The target is U24-ctenitoxin-Pn1a, a venom protein from the spider Phoneutria nigriventer. The site consists mostly of loops, which offer a mix of hydrophobic side chains, polar groups and exposed backbone.

Target sequence: ARPKSDCEKHRESTEKTGTIMKLIPKCKENSDYEELQCYEDSKFCVCYDKKGHAASPISTKVKECGCYLKQKERKDSGRESAIIPQCEEDGKWAKKQLWEFNKSCWCVDEKGEQVGKIHHDCDSLKCE

The starting design is a helical minibinder of 92 residues: SFRAFLIRLLETFFEHRRAGDREDAAALVPFIVRMIAASIRRGPRLARFRDRVDRLGRRNARARRRGDDRGIDRALDKLERVFRRVLAELRR

Folding the sequences together gives this model.
């Protein structure tokens, strides 16, 4: 018999309890955690990484997780020079990204991919 | 566990307070109050907080219904102080 994933075990454990503000984890078809997890009977959501650890605040404003997940991944790497992306409250990428290590900045698209060149006069840079 | 989740909600409340997010901090209060009540039904650890938590929760709810932002802020200030005492008790 195939072993159950961490997400599947977590879901079964939570379904057995009658907890206030329940989070019954949602699992993808491949049994990984779905990234956006929302609590029953509330508008609060949180982003989970693949290990089921929170990557975002529990917030009514969280709507997507790409930026938060990249942010946690970079923080977890432990590298001092890691680029830590800036995220909006809803989980979108801040349109202007900053890297304090070398005082650089750039614009990004919806997926967080660089658009245009790297700049060093960051106060003057405007992104669409 | 129940205790760990209540701690997580309290910490989340404080995070929203530090960020100035009145809306999310205030919206979280009813859930925290209900979890404290459930804890009290299971044992005496948090019993001394019952009356104040209930009263402040009702003040928050009333202020939210009225759209009274200053009333919400005053309730949240007091809730923050009592919730810190609750968190300290949970961590003993």
């Amino acid at each position: 018999a195939r072993p159950k994933s961490d997400c599947e075990k977590h879901r079964e454990s939570t379904e057995k309890t009658g907890t206030i503000m329940k989070l019954i984890p949602k699992c993808k078809e491949n049994s990984d955690y779905e990234e956006l997890q929302c609590y029953e009977d509330s508008k609060f959501c949180v982003c989970y990484d693949k290990k089921g650890h929170a990557a975002s605040p529990i917030s009514t404003k969280v709507k997507e997780c790409g930026c938060y997940l990249k942010q946690k991944e970079r923080k977890d790497s432990g590298r001092e020079s890691a680029i830590i992306p800036q995220c909006e409250e809803d989980g979108k990428w801040a349109k202007k990204q900053l890297w304090e290590f070398n005082k650089s900045c750039w614009c990004v698209d919806e997926k967080g991919e660089q658009v245009g060149k790297i700049h060093h006069d960051c106060d003057s840079l405007k992104c669409e | 566990s129940f205790r760990a989740f209540l701690i997580r909600l309290l910490e989340t409340f404080f995070e929203h307070r530090r960020a100035g997010d009145r809306e999310d901090a205030a919206a979280l209060v009813p859930f925290i109050v209900r979890m404290i009540a459930a804890s009290i039904r299971r044992g005496p650890r948090l019993a001394r907080f019952r009356d104040r938590v209930d009263r402040l929760g009702r003040r928050n709810a009333r202020a939210r219904r009225r759209g009274d932002d200053r009333g919400i802020d005053r309730a949240l200030d007091k809730l923050e102080r009592v919730f810190r005492r609750v968190l300290a008790e949970l961590r003993r």

Its first two helices lie against the target around Ile20 and Met21, Phe44, and the stretch from Ile58 to Lys61. Each candidate makes substitutions in the working design, meaning the best binder so far, and is compared with it. All structures and effects on binding are computed, and none has been checked by experiment.

## Positions 5 and 12

What happens when binder Phe5 goes to Asp and Thr12 to Ser? In the first helix, Phe5 rests on target Tyr39 and Thr12 on target Ile58.

Predicted affinity increases, and both substitutions enter the working design. Asp5 has no steady partner, while Ser12 touches target Pro57 and Ile58 and hydrogen bonds to the Ile58 backbone. That bond may explain the gain, though neither substitution is tested alone.

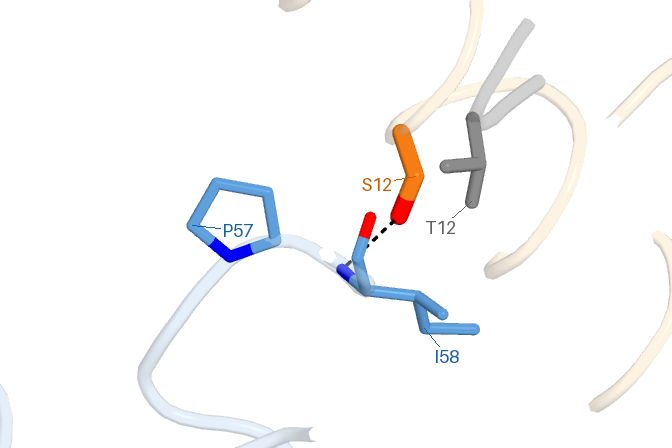
Thr12 to Ser beside target Pro57 and Ile58, with the old side chain gray, the new one orange and target residues blue. In every panel, a dashed line is a polar contact in that particular model; the text follows the consensus of the predictions, so the two can differ.

## Position 8

How does Arg8 to Leu fare, where the first helix meets target Ala54 and Ile58?

It is predicted to be beneficial and is carried forward. Leu8 touches the same residues, and their nonpolar surface probably suits leucine better than charged arginine.

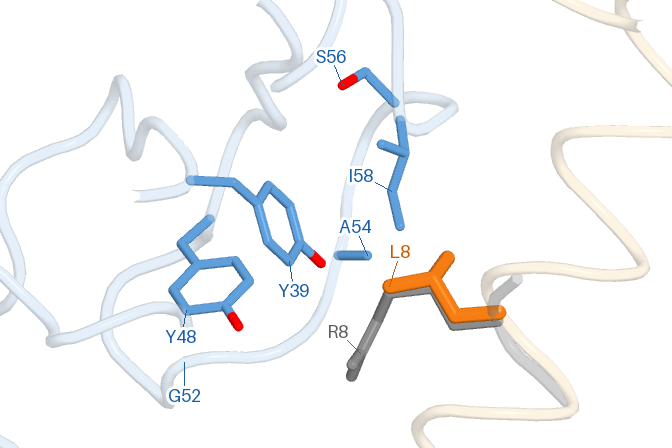
Arg8 to Leu, with target Tyr48, Ala54 and Ile58 among the surrounding residues.

## Position 15

Binder Glu15, in the first helix, leans on target Pro57. What does Glu15 to Ala do?

The change is predicted to be neutral, so the working design stands. Alanine still reaches Pro57, suggesting that the acidic group adds little.

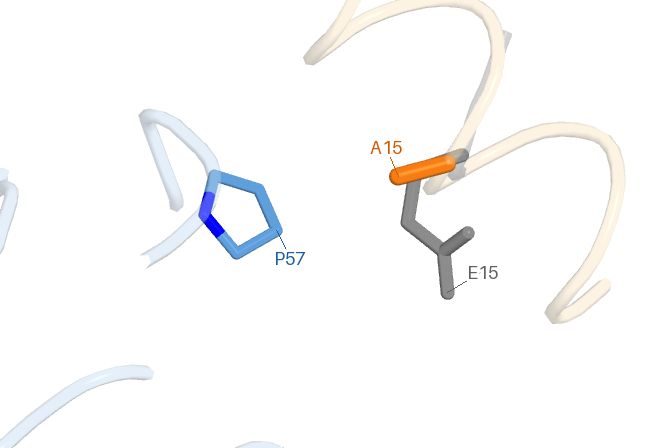
Glu15 to Ala next to target Pro57.

## Positions 15 and 27

What if Glu15 to Ala comes with Ala27 to Leu? Glu15 touches target Pro57, and Ala27, in the second helix, touches target Phe44.

Predicted affinity is about the same, and neither is kept. Both positions retain their partners, but binder Asp24 loses contact with Phe44. The larger leucine may simply trade one contact for another.

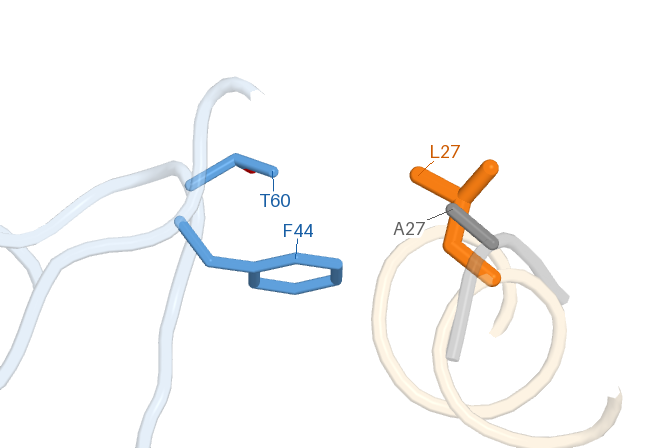
Ala27 to Leu near target Phe44 and Thr60.

## Positions 9 and 16

What follows from Leu9 to Tyr and His16 to Leu in the first helix? Leu9 lies against target Met21 and Ile58, while His16 hydrogen bonds to the target's Ile58 backbone and touches its Ser59.

The modelled interaction gets weaker, and the pair is dropped. Tyr9 gains hydrogen bonds to target Tyr39 and the Met21 backbone, but Leu16 only grazes the target, and the second helix loses contacts. The missing histidine bond or the bulk of tyrosine could be responsible.

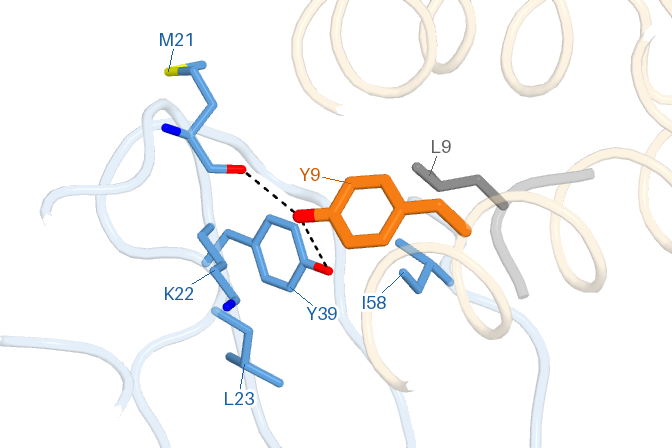
Leu9 to Tyr among target Met21, Tyr39 and Ile58.

## Positions 21 and 35

How do binder Asp21 to Glu and Met35 to Ala perform together? Asp21, in the loop between the helices, forms a salt bridge with target Lys61 near target Glu89. Met35, in the second helix, touches target Ile20.

The predicted effect is negative, so neither stays. Ala35 still touches Ile20, whereas Glu21 loses the salt bridge and remains near Glu89. Repulsion without the compensating attraction is a plausible cause, though the smaller side chain at 35 may contribute.

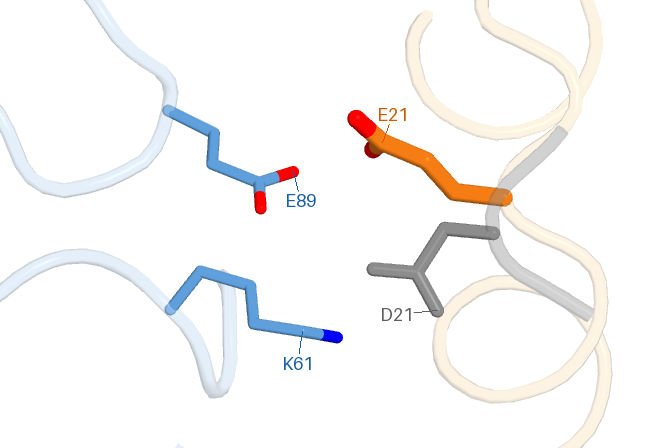
Asp21 to Glu with target Lys61 and Glu89.

## Positions 12 and 31

What comes of Ser12 to Phe with Phe31 to Met? Ser12 sits against target Pro57 and bonds to the Ile58 backbone, and Phe31, in the second helix, contacts target Met21 and Phe44.

Predicted affinity decreases sharply, and the candidate is set aside. The binder cannot be placed reliably, so there are no new contacts to interpret. A ring may not fit where serine sits, but this pair cannot separate the two effects.

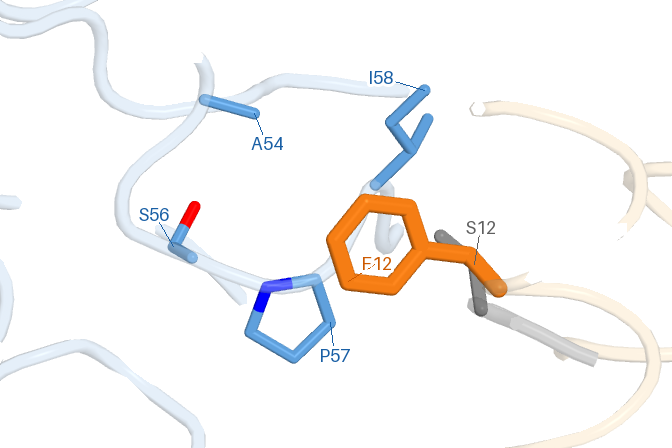
Ser12 to Phe with target Ala54, Ser56, Pro57 and Ile58.

## Position 27

What is the effect of Ala27 to Thr, where the binder meets target Phe44?

It is predicted to be slightly harmful, and alanine stays. Thr27 keeps the contact, but binder Asp24 loses its hydrogen bond to target Ser59. Branching close to the backbone may let threonine disturb this neighbor.

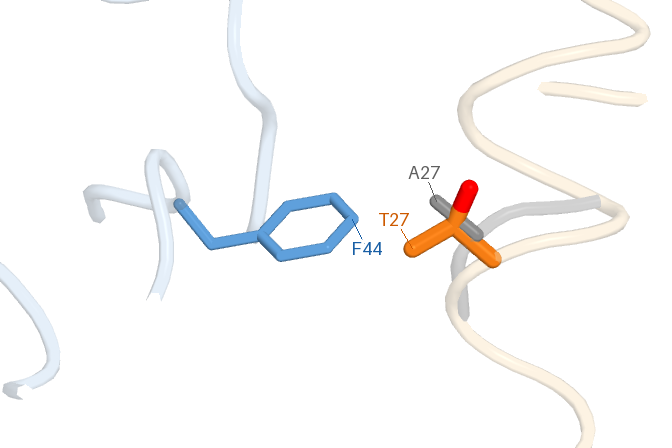
Ala27 to Thr beside target Phe44.

## Positions 15 and 31

How does Glu15 to Ala combine with Phe31 to Tyr? Glu15 rests on target Pro57, and Phe31 on target Met21 and Phe44.

The modelled interaction is about as strong as before, leaving the working design unchanged. Ala15 retains Pro57, and Tyr31 retains Met21 but loses Phe44. Position 31 seems to tolerate an added hydroxyl.

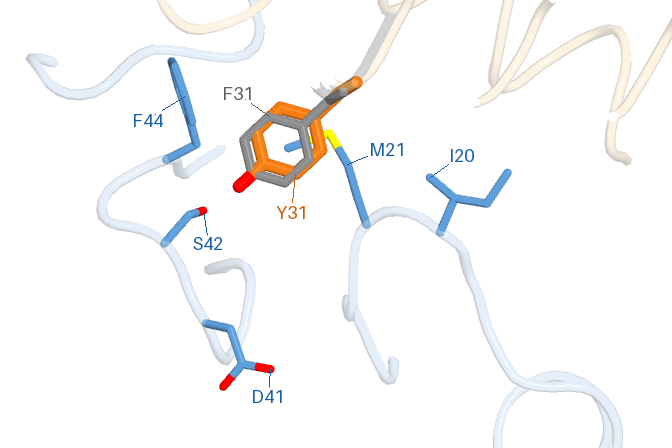
Phe31 to Tyr near target Met21, Ser42 and Phe44.

## Positions 34 and 59

What about binder Arg34 to Ala and Arg59 to Glu? Arg34, in the second helix, touches target Ile20, while Arg59, in the third, has no lasting contact.

The pair is predicted to be harmless but is not adopted. Neither new residue engages the target steadily. Binder Ala38 now settles against Ile20, perhaps offsetting the lost contacts.

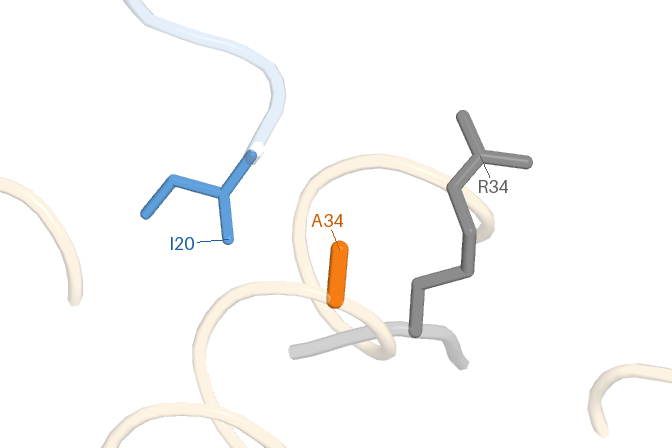
Arg34 to Ala beside target Ile20.

## Positions 12 and 38

What results from Ser12 to Leu and Ala38 to Ile? Ser12 bonds to the backbone of target Ile58, and Ala38, in the second helix, only brushes target Ile20.

This candidate is predicted to be strongly deleterious and is discarded. No dependable arrangement of the complex emerges. As with phenylalanine, leucine at 12 adds bulk and removes the hydroxyl, a likely cause, although Ile38 may share the blame.

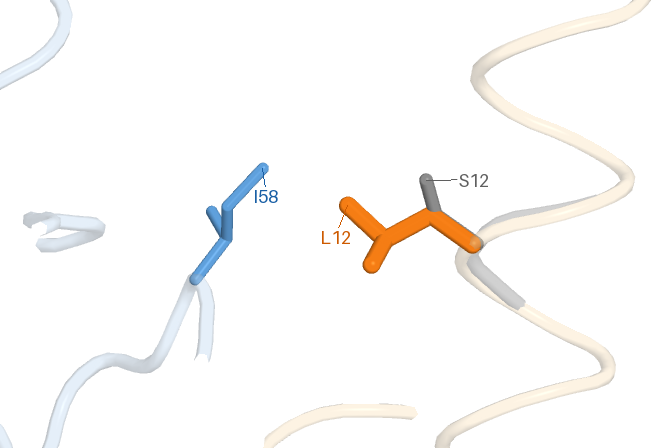
Ser12 to Leu with target Ile58, the old binder laid onto the new pose.

## Positions 34 and 38

What do Arg34 to Asp and Ala38 to Glu do? Arg34 lies against target Ile20, which Ala38 hardly reaches.

The predicted effect is positive, and both join the working design. Asp34 hydrogen bonds to the backbone of target Ile20, Glu38 to that of target Gly18, and both touch target Thr19. Elsewhere, binder Asp5 gains a bond to target His10. Carboxylates can accept hydrogen bonds from exposed backbone amides, which probably suits this loop, but the credit belongs to the pair.

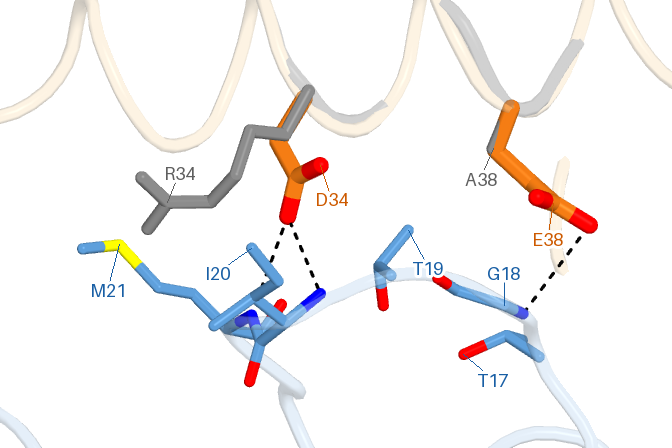
Arg34 to Asp and Ala38 to Glu along target Thr17 through Met21, the old binder laid onto the new pose.

## Positions 23 and 24

How does the second helix respond to Glu23 to Gln and Asp24 to Glu? Glu23 has no steady partner. Asp24 touches the target's Phe44, hydrogen bonds to its Ser59 and Thr60, and forms a salt bridge with its Lys61.

Predicted affinity hardly moves, and neither is retained. Gln23 remains unengaged. Glu24 gives up the salt bridge and the Phe44 contact but keeps the hydrogen bonds, which may matter more.

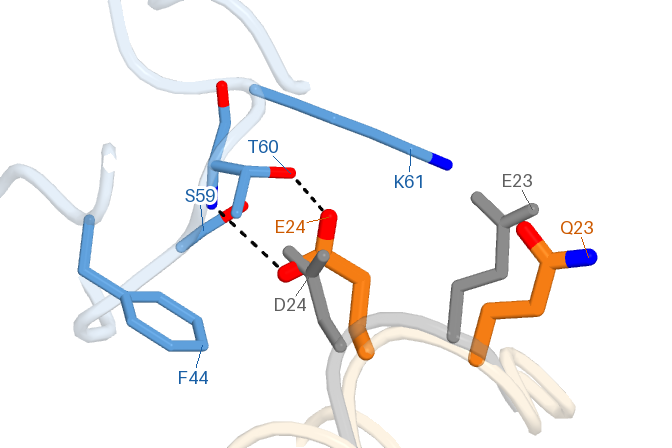
Asp24 to Glu and Glu23 to Gln near target Phe44, Ser59, Thr60 and Lys61.

## Positions 5 and 19

What happens with Asp5 to His and Ala19 to Arg, at opposite ends of the first helix? Asp5 bonds to target His10, and Ala19 makes no consistent contact.

The predicted effect is neutral, so the working design holds. His5 bonds to target Tyr39 and the Met21 backbone, and Arg19 to target Tyr68. Lost contacts with target His10, Leu23, Ser42 and Tyr48 may cancel these gains.

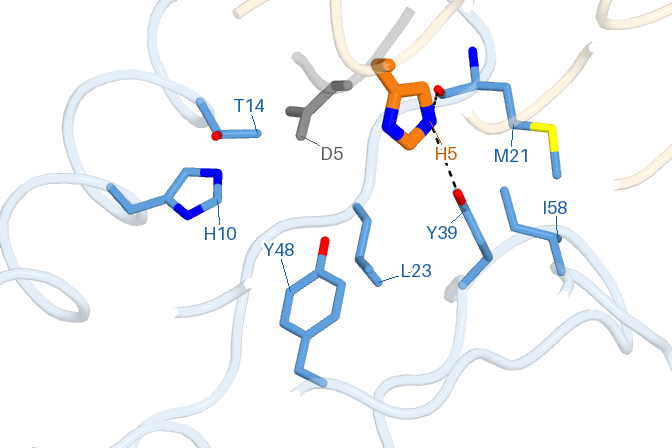
Asp5 to His among target His10, Met21 and Tyr39.

## Positions 9 and 27

Binder Leu9 now touches target Leu23 and Ile58, and Ala27 touches target Phe44. How do Leu9 to Trp and Ala27 to Met fare?

The modelled interaction gets much weaker, and both are rejected. Trp9 contacts target Met21 and Ile58 and bonds to target Tyr39, while Met27 reaches target Phe44 and Thr60. However, binder Asp5, Leu8 and Asp24 lose contacts. Together with the tyrosine candidate, this suggests that large rings at 9 disturb the fit, though neither ring is tested alone.

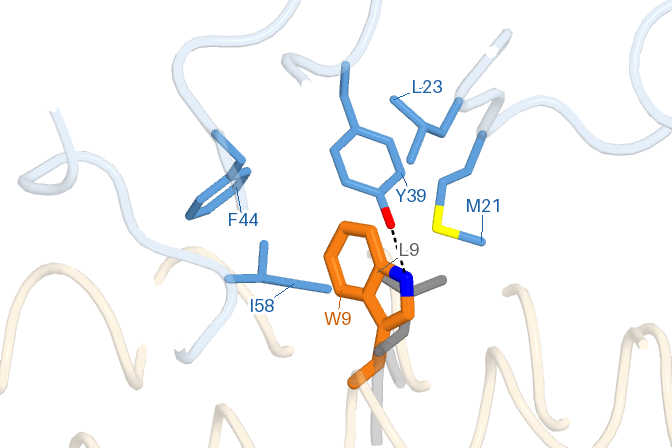
Leu9 to Trp among target Met21, Leu23, Tyr39 and Ile58.

## Position 41

What does Arg41 to Ser change, where the second helix just grazes target Gly18?

It is predicted to be neutral and is not kept. Ser41 has no steady contact, and the position is probably too peripheral to matter much.

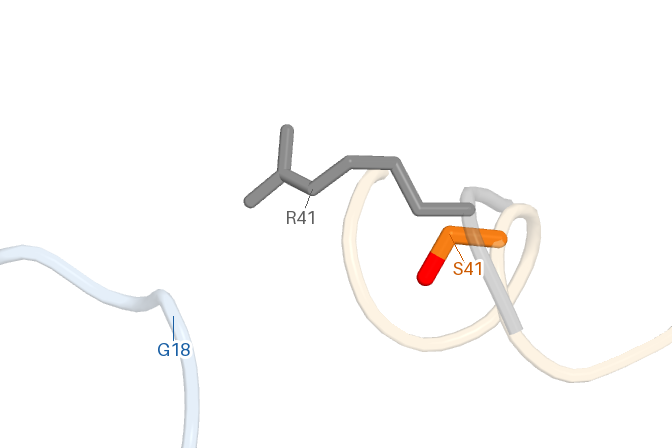
Arg41 to Ser near target Gly18.

## Positions 5 and 34

What follows from Asp5 to Leu and Asp34 to Ala? Asp5 bonds to target His10, and Asp34 touches target Thr19 and bonds to the Ile20 backbone.

Predicted affinity decreases, so both aspartates stay. The binder shifts, with Leu5 against target Met21 and Tyr39 and Ala34 against Ile20. Neither new side chain can hydrogen bond, so the lost bonds may help to position the helices.

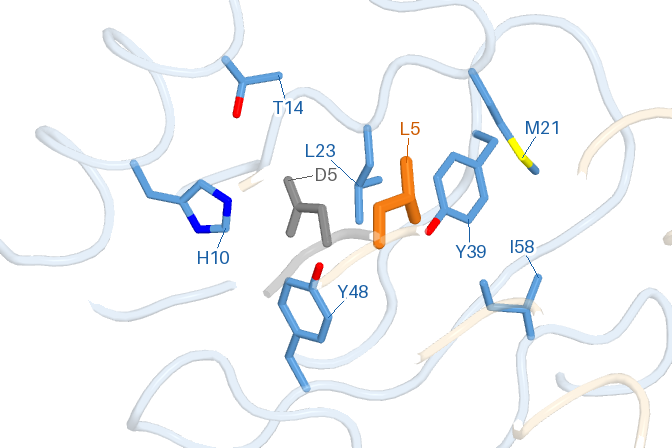
Asp5 to Leu with target His10, Met21 and Tyr39.

## Position 31

Binder Phe31 contacts target Met21, Ser42 and Phe44. What is the effect of Phe31 to Leu?

The substitution is predicted to be harmless, though it is not carried forward. Leu31 still reaches Met21 and Phe44, suggesting that a hydrophobic side chain serves here without a ring.

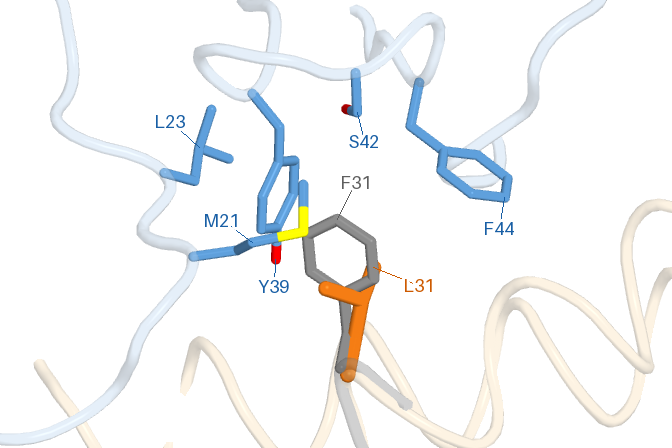
Phe31 to Leu near target Met21, Ser42 and Phe44.

## Position 12

What does Ser12 to Phe do alone? Ser12 nestles against target Pro57 and Ile58 and bonds to the latter's backbone.

It is predicted to be very harmful, and serine stays. Again the binder has no reliable placement. This substitution is therefore enough for a large predicted loss, probably because it crowds the target's backbone and removes the hydrogen bond.

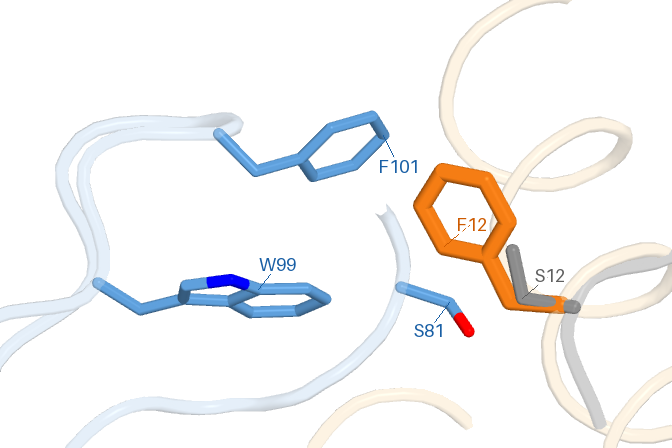
Ser12 to Phe with target Ser81, Trp99 and Phe101, the old binder laid onto the new pose.

## The resulting design

The best design overall carries Phe5 to Asp, Arg8 to Leu, Thr12 to Ser, Arg34 to Asp and Ala38 to Glu. Its predicted binding is far better than that of the start, and its interface is modelled with confidence.

Final sequence: SFRADLILLLESFFEHRRAGDREDAAALVPFIVDMIAESIRRGPRLARFRDRVDRLGRRNARARRRGDDRGIDRALDKLERVFRRVLAELRR

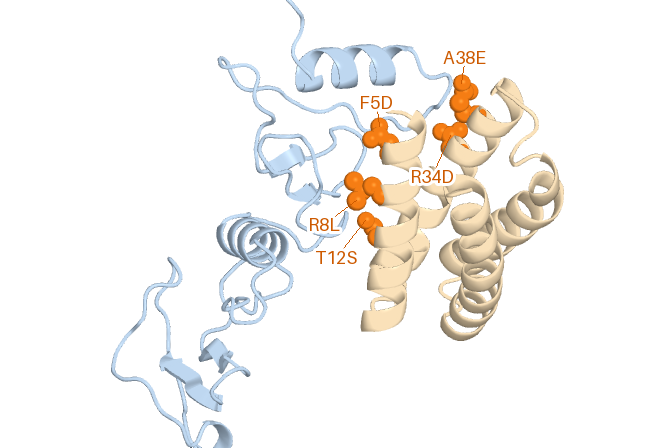
The whole final complex, with the target pale blue, the binder pale orange and side chains that differ from the start as orange spheres.

## What does this target want from a binder?

The predictions favor hydrogen bonds to the target's loop backbone, flanked by moderately sized hydrophobic side chains. In the first helix, that means a small serine at 12 and histidine at 16, both bonding to target Ile58, with leucines at 8 and 9 against that same residue and Asp5 reaching target His10.

In the binder's loop and second helix, they favor Asp21 near target Lys61, either acidic residue at 24 for target Ser59 and Thr60, and the Asp34 and Glu38 pair along target Gly18 through Ile20. Binder Ala27, Leu28 and Phe31 cover target Phe44, with leucine also tolerated at 27 and 31. The changes tried at binder positions 15, 19, 23, 41 and 59 make little predicted difference.

Above all, the predictions argue against bulk at position 12. Threonine at 27 carries a slight cost, and paired substitutions also caution against large rings at 9 and against giving up the polar contacts at 5, 16, 21 and 34.